# Redesigning a minibinder against a TetR family regulator

The target is a transcriptional regulator of the TetR family from Sphingomonadaceae; proteins of this family typically bind DNA and repress genes. The sequence modelled may be one domain of it.

Target sequence: MKNNFSVSYHFGSMDGLIRNILRDRVIGLEGSRQELIEAGIANGEFSLRFWLECLLHPQLQARDNDGYHAYASILCQYLPHYYPKGFPWQEDGNGDLTPAFNRIVKGLRSCVPDLPSDIFDRRLTNASLLYLNVLVGLSGEPSLDATGSEHYLIKDAIRQSIAVLTAEWID

The site combines helix surfaces with two loops. The helices contribute Q34, I37, I41, W51, R103, K106, G107, R109, S110, C111 and S117. One loop supplies G44, E45 and F46, the other P113, D114, L115 and P116. The surface is therefore mixed: greasy around I41, F46 and W51, positively charged along R103, K106 and R109, and negatively charged at E45 and D114.

The binder was an 85-residue helical minibinder.

Starting design: MKVPIEDVYIMASYIKNPKKGLKELREKLLRDPKNAGKYLKEIMDYAIKKSKKLGEKDIVEIAEAVKKHADDKELLKLMIKLLKQ

Its first helix did most of the work. I5, E6 and Y9 lay against the target's I41, D7 formed a salt bridge with R103, and S13, Y14 and N17 continued the contact toward F46, S110 and P113. Farther along the chain, L54 and E56 met the D114 and R109 region, I59 and I62 sat against R109 and K106, and L82 reached F46 from the last helix.

Nothing here was tested at the bench: the structures are computed, and so is every effect on binding. In each round a substitution was made in the best design so far, called the baseline, and replaced it only if it was predicted to bind better.

## Round 1: L82A

L82, on the binder's last helix, rested against the target's F46. The substitution kept the position nonpolar but cut the side chain down to a single methyl group.

The L82A variant is thought to leave this binder far less able to bind the target, so the baseline was unchanged. The model gave no reliable placement for the variant, and hence no new contacts to read. A likely reason is that alanine is too small to cover F46 as leucine did.

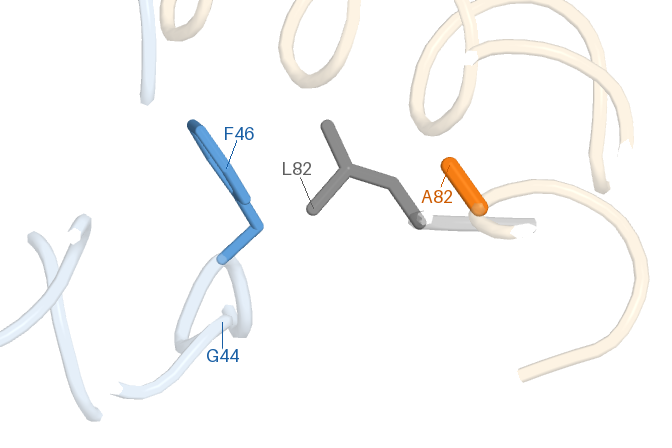
Close-up of L82A near the target's G44 and F46, with the old side chain in gray, the new one in orange and the target's residues in blue. Throughout, dashed lines are the polar contacts of just the one model drawn; the text follows the consensus of the predictions, so the two can differ.

## Round 2: L54Y

L54, near the end of the binder's third helix, packed against D114 in the target's second loop. Tyrosine brought a larger, aromatic side chain with a polar hydroxyl.

In the model, L54Y rendered the binder much less sticky toward the target, and the baseline stood. The variant's pose was too uncertain to show what the ring would touch. Perhaps the bulkier side chain was hard to accommodate where leucine had fitted.

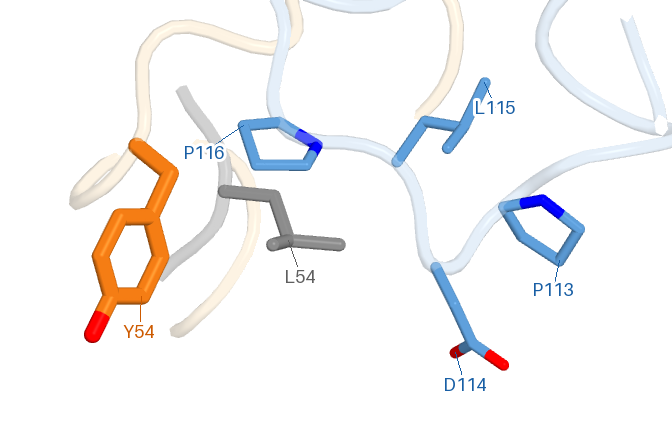
Close-up of L54Y, laid onto the earlier design's pose, with the target's P113, D114, L115 and P116.

## Round 3: G55Y

G55 sits in the loop after that helix and made only marginal contact with the target's S117. The substitution put a large aromatic side chain where there had been none.

The effect of G55Y on target engagement was predicted to be a large reduction relative to the baseline, which was kept. No trustworthy arrangement of the two proteins emerged. The old contact was too slight for its loss to explain much; the added bulk is a more plausible cause, though an unproven one.

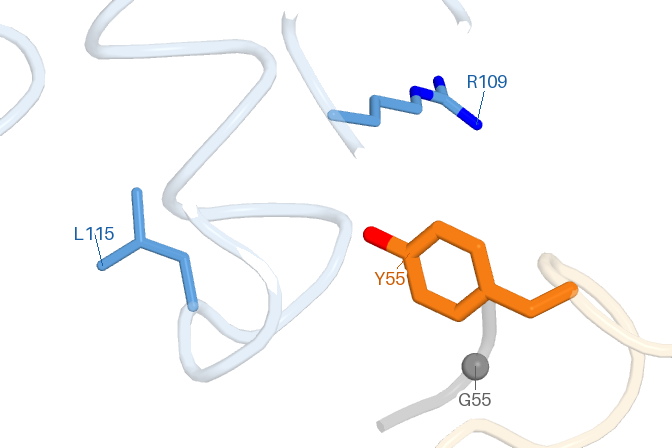
Close-up of G55Y, laid onto the earlier design's pose, with the target's R109 and L115.

## Round 4: E6D

E6, on the binder's first helix, lay against both I41 and R103 of the target. Aspartate preserved the negative charge on a side chain one carbon shorter.

With E6D, binding came out much weaker than for the baseline, according to the prediction, and the substitution was dropped. The modelled complex was not well enough defined to list replacement contacts. Since the charge was unchanged, the shorter reach is the likeliest culprit.

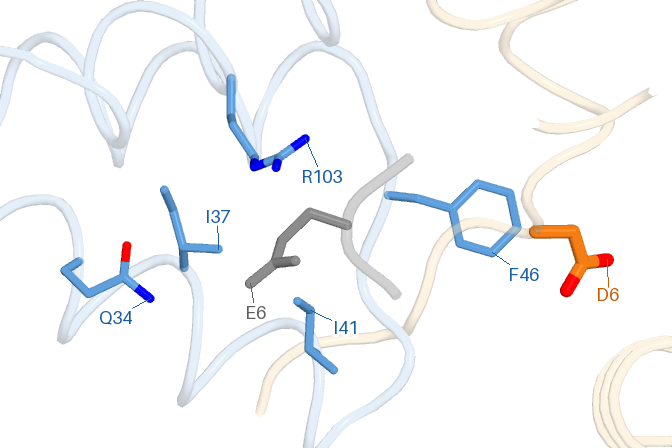
Close-up of E6D, laid onto the earlier design's pose, with the target's Q34, I37, I41, F46 and R103.

## Round 5: S13A

S13, in the middle of the first helix, used its side chain to hydrogen-bond with the backbone of the target's F46 and with W51. Alanine is similar in size but has no hydroxyl.

S13A left the design a much weaker binder by prediction, and the baseline carried on. The model did not commit to a binding mode for the variant. The probable reason is simple: a methyl group cannot make the hydrogen bonds that the serine side chain had made.

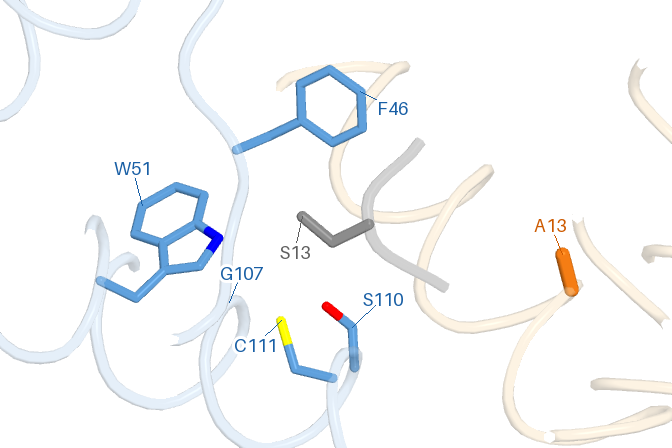
Close-up of S13A, laid onto the earlier design's pose, with the target's F46, W51, G107, S110 and C111.

## Round 6: E56S

E56, in the loop before the binder's fourth helix, packed on R109 and S117 and formed a salt bridge with R109. Serine was shorter, polar and uncharged.

The predicted consequence of E56S was greatly strengthened binding, and the variant became the new baseline. At position 56 itself the contacts thinned: S56 only grazed R109, L115 and S117, and the salt bridge was gone. These local contacts do not explain the gain. One possibility is that the smaller side chain let neighboring parts of the binder settle better, but that remains a guess.

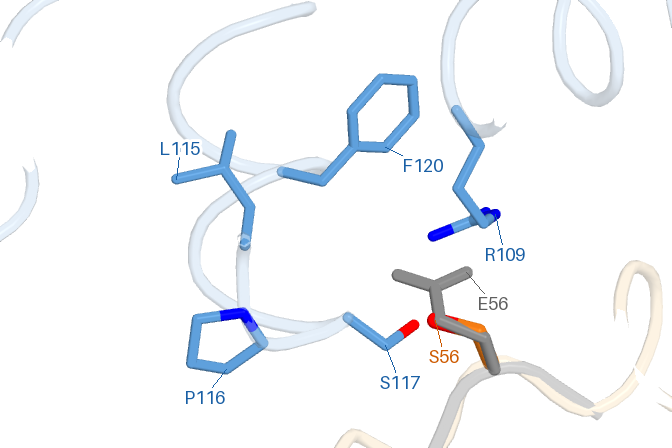
Close-up of E56S with the target's R109, L115, P116, S117 and F120.

## Round 7: L82A

The substitution from round 1 was made again, now alongside S56. L82 still packed against the target's F46, and alanine would again shorten it.

The L82A variant is again thought to leave this binder far less able to bind the target, and the E56S baseline was retained. As before, no dependable pose was available for comparison. The same inference holds in both backgrounds: alanine probably offers F46 too little nonpolar surface.

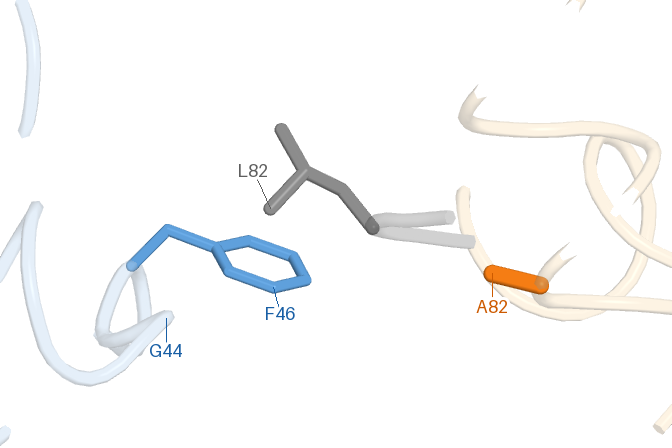
Close-up of L82A, laid onto the earlier design's pose, with the target's G44 and F46.

## Round 8: S13G

S13 still hydrogen-bonded through its side chain to the backbone of F46 and to W51. Glycine removed that side chain altogether.

The model rendered the S13G binder much less sticky toward the target, and the baseline was left alone. The variant's position on the target could not be fixed with confidence. Loss of the hydroxyl is again the likely reason, and glycine's tendency to loosen helices may have added to it.

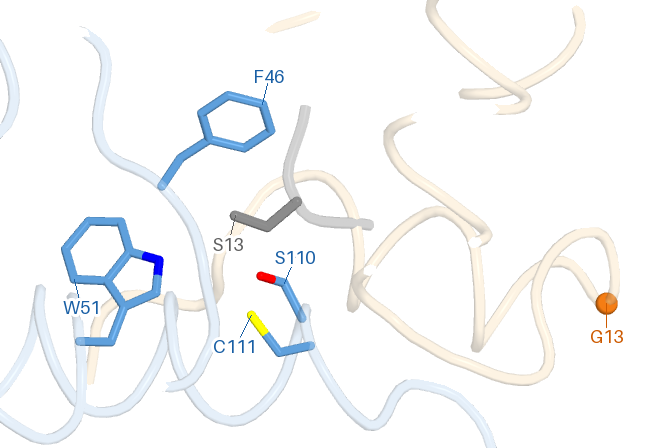
Close-up of S13G, laid onto the earlier design's pose, with the target's F46, W51, S110 and C111.

## Round 9: A12F

A12, next to S13 on the first helix, packed its small side chain on the target's F46. Phenylalanine offered a second aromatic ring to the first, at the cost of much more volume.

The effect of A12F on target engagement was predicted to be a large reduction relative to the baseline, so A12 was restored. No clear docking emerged to show where the new ring would go. Its size is the likely problem, if the space beside F46 suits only a small residue.

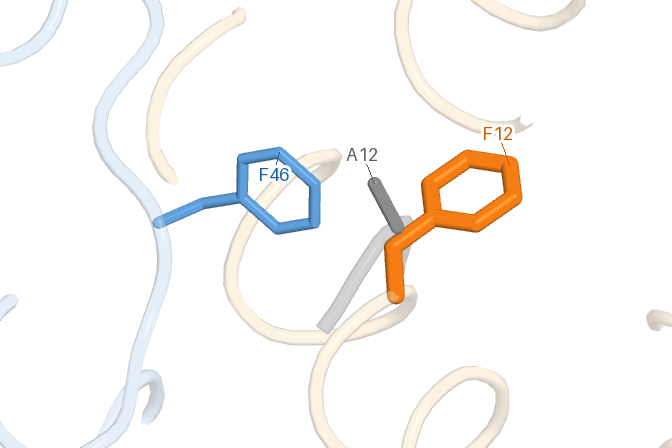
Close-up of A12F, laid onto the earlier design's pose, with the target's F46.

## Round 10: S13N

At S13, with its hydrogen bonds to F46's backbone and to W51, asparagine was tried next. It could still hydrogen-bond, but through a larger amide group.

With S13N, binding was predicted to come out much weaker than for the baseline, which did not change. The interface was left unresolved. Polarity alone was apparently not enough here; the longer asparagine may not have fitted where the compact serine did.

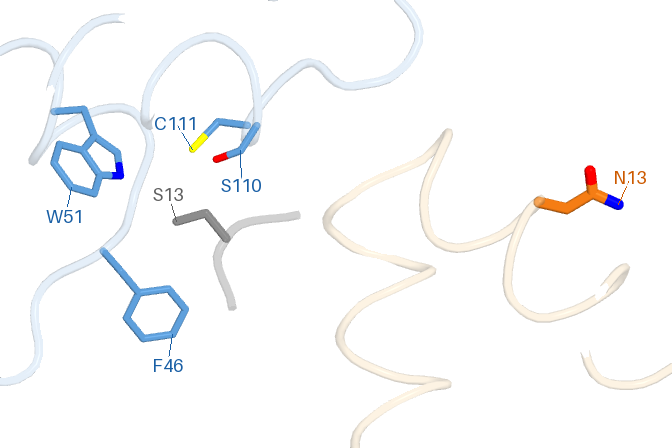
Close-up of S13N, laid onto the earlier design's pose, with the target's F46, W51, S110 and C111.

## Round 11: Y9F

Y9, on the first helix, packed against the target's I41, G44, E45 and F46, and its side chain hydrogen-bonded to the backbone of I41. Phenylalanine kept the ring and removed only the hydroxyl.

Y9F left the design a much weaker binder in the model's estimate, and Y9 was kept. The prediction gave no firm set of contacts for F9. With the aromatic ring preserved, the lost hydrogen bond to I41 is the natural suspect.

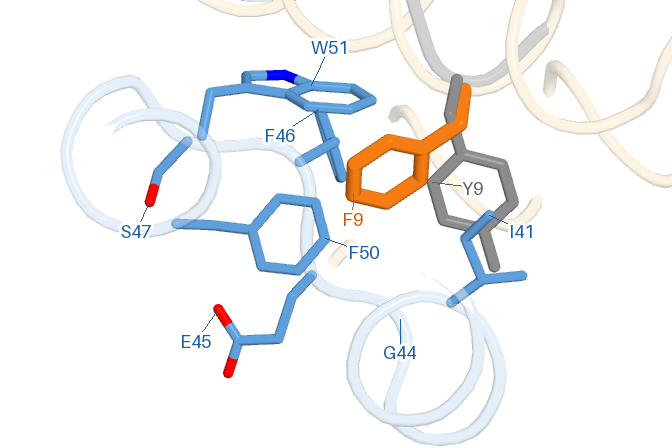
Close-up of Y9F, laid onto the earlier design's pose, with the target's I41, G44, E45, F46, S47, F50 and W51.

## Round 12: D7S

D7, near the start of the first helix, formed a salt bridge with the target's R103. Serine was polar but carried no charge.

The predicted consequence of D7S was severely weakened binding, and the baseline held. The model was unsure how the altered binder would sit. Losing the negative charge opposite R103 is the most direct explanation.

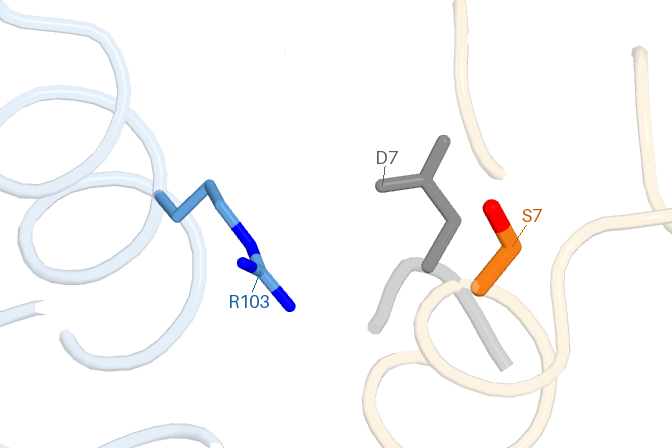
Close-up of D7S with the target's R103.

## Round 13: E6L

E6, in contact with I41 and R103, was now replaced by leucine. That swapped a charged side chain for a greasy one, which might suit I41 but offered nothing ionic to R103.

The E6L variant is thought to leave this binder far less able to bind the target, and it was not carried forward. Once more, the pose was too doubtful to interpret. Together with E6D, the result suggests that this position needs both the negative charge and glutamate's length.

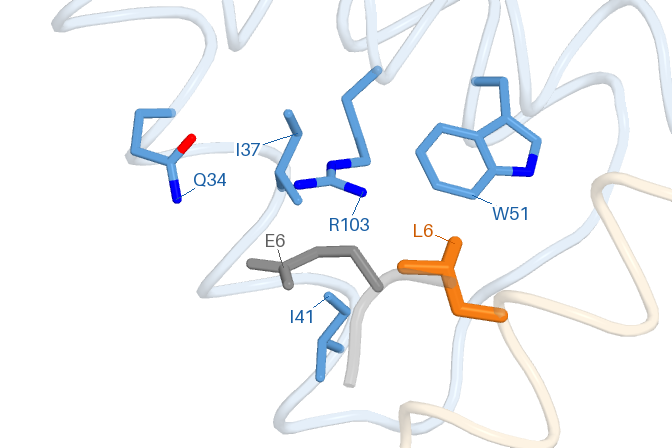
Close-up of E6L, laid onto the earlier design's pose, with the target's Q34, I37, I41, W51 and R103.

## Round 14: Y9E

Y9, still packed on I41, G44, E45 and F46 and hydrogen-bonded to I41's backbone, was replaced by glutamate. The ring gave way to a negatively charged chain.

By prediction, Y9E rendered the binder much less sticky toward the target, and the baseline remained in place. No well-defined complex was obtained. Glutamate lacks the aromatic surface for I41 and F46, and its charge would probably be unwelcome near the target's own E45.

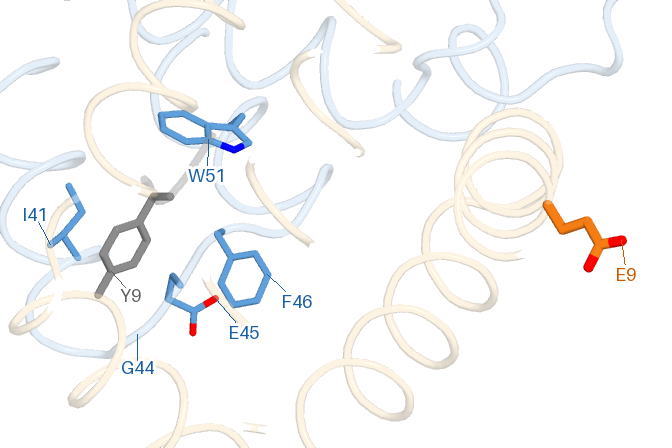
Close-up of Y9E, laid onto the earlier design's pose, with the target's I41, G44, E45, F46 and W51.

## Round 15: P18A

P18, in the loop just after the first helix, had no lasting contact with the target. Alanine was smaller and free of proline's rigid ring.

The effect of P18A on target engagement was predicted to be a plain improvement relative to the baseline, and the substitution was adopted. A18 now packed on P113, while S13 gained packing on F46 and a hydrogen bond to S110. In exchange, Y9 lost its contact with E45, I10 with W51, and A12 with F46. The relief of proline's rigidity may have let the first helix shift slightly, though the mixture of gains and losses does not prove it.

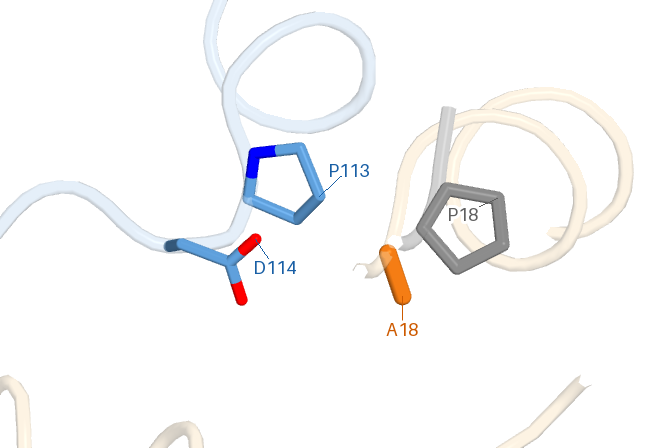
Close-up of P18A with the target's P113 and D114.

## The final design

The best design overall was the starting sequence with P18A/E56S, predicted to bind far better than the start.

Final design: MKVPIEDVYIMASYIKNAKKGLKELREKLLRDPKNAGKYLKEIMDYAIKKSKKLGSKDIVEIAEAVKKHADDKELLKLMIKLLKQ

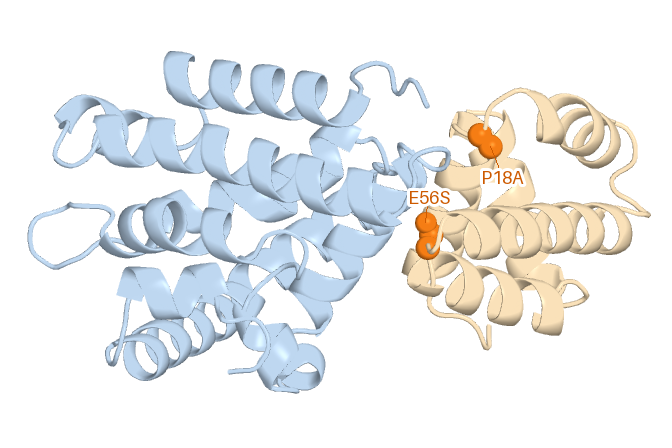
The whole final complex, with the target in pale blue, the binder in pale orange and the side chains that differ from the start shown as orange spheres.

## What this target wants from a binder

The predictions favor a binder whose first helix carries most of the interface. Position 7 should be negatively charged to pair with the target's R103. Position 6 appears to need glutamate in full, since neither a shorter acid nor a greasy residue of similar size was tolerated. Position 9 calls for tyrosine: the ring covers I41 and F46, and the hydroxyl adds a hydrogen bond that phenylalanine could not replace.

Position 13 favors serine, small and able to hydrogen-bond; alanine, glycine and asparagine each lacked one of those qualities. Position 12 is best kept small, judging from the one large residue tried. At position 82, leucine suits F46 and alanine falls short, with or without E56S.

Around D114 and S117, the predictions favor leucine at 54 and glycine at 55, and advise against tyrosine at either. Position 56 did better with a small polar serine than with a glutamate already salt-bridged to R109, a reminder that a visible contact is not always worth keeping. In the final model, D58 pairs with R109 and K50 with D114. Neither salt bridge was present at the start, and neither residue was tested by substitution, so their value is unproven. At position 18, alanine was preferred to proline, perhaps because it lets the end of the helix adapt to P113.

The broad advice is to match charge to R103, keep aromatic and greasy surface on I41 and F46, and avoid bulk where the binder's small residues meet the target.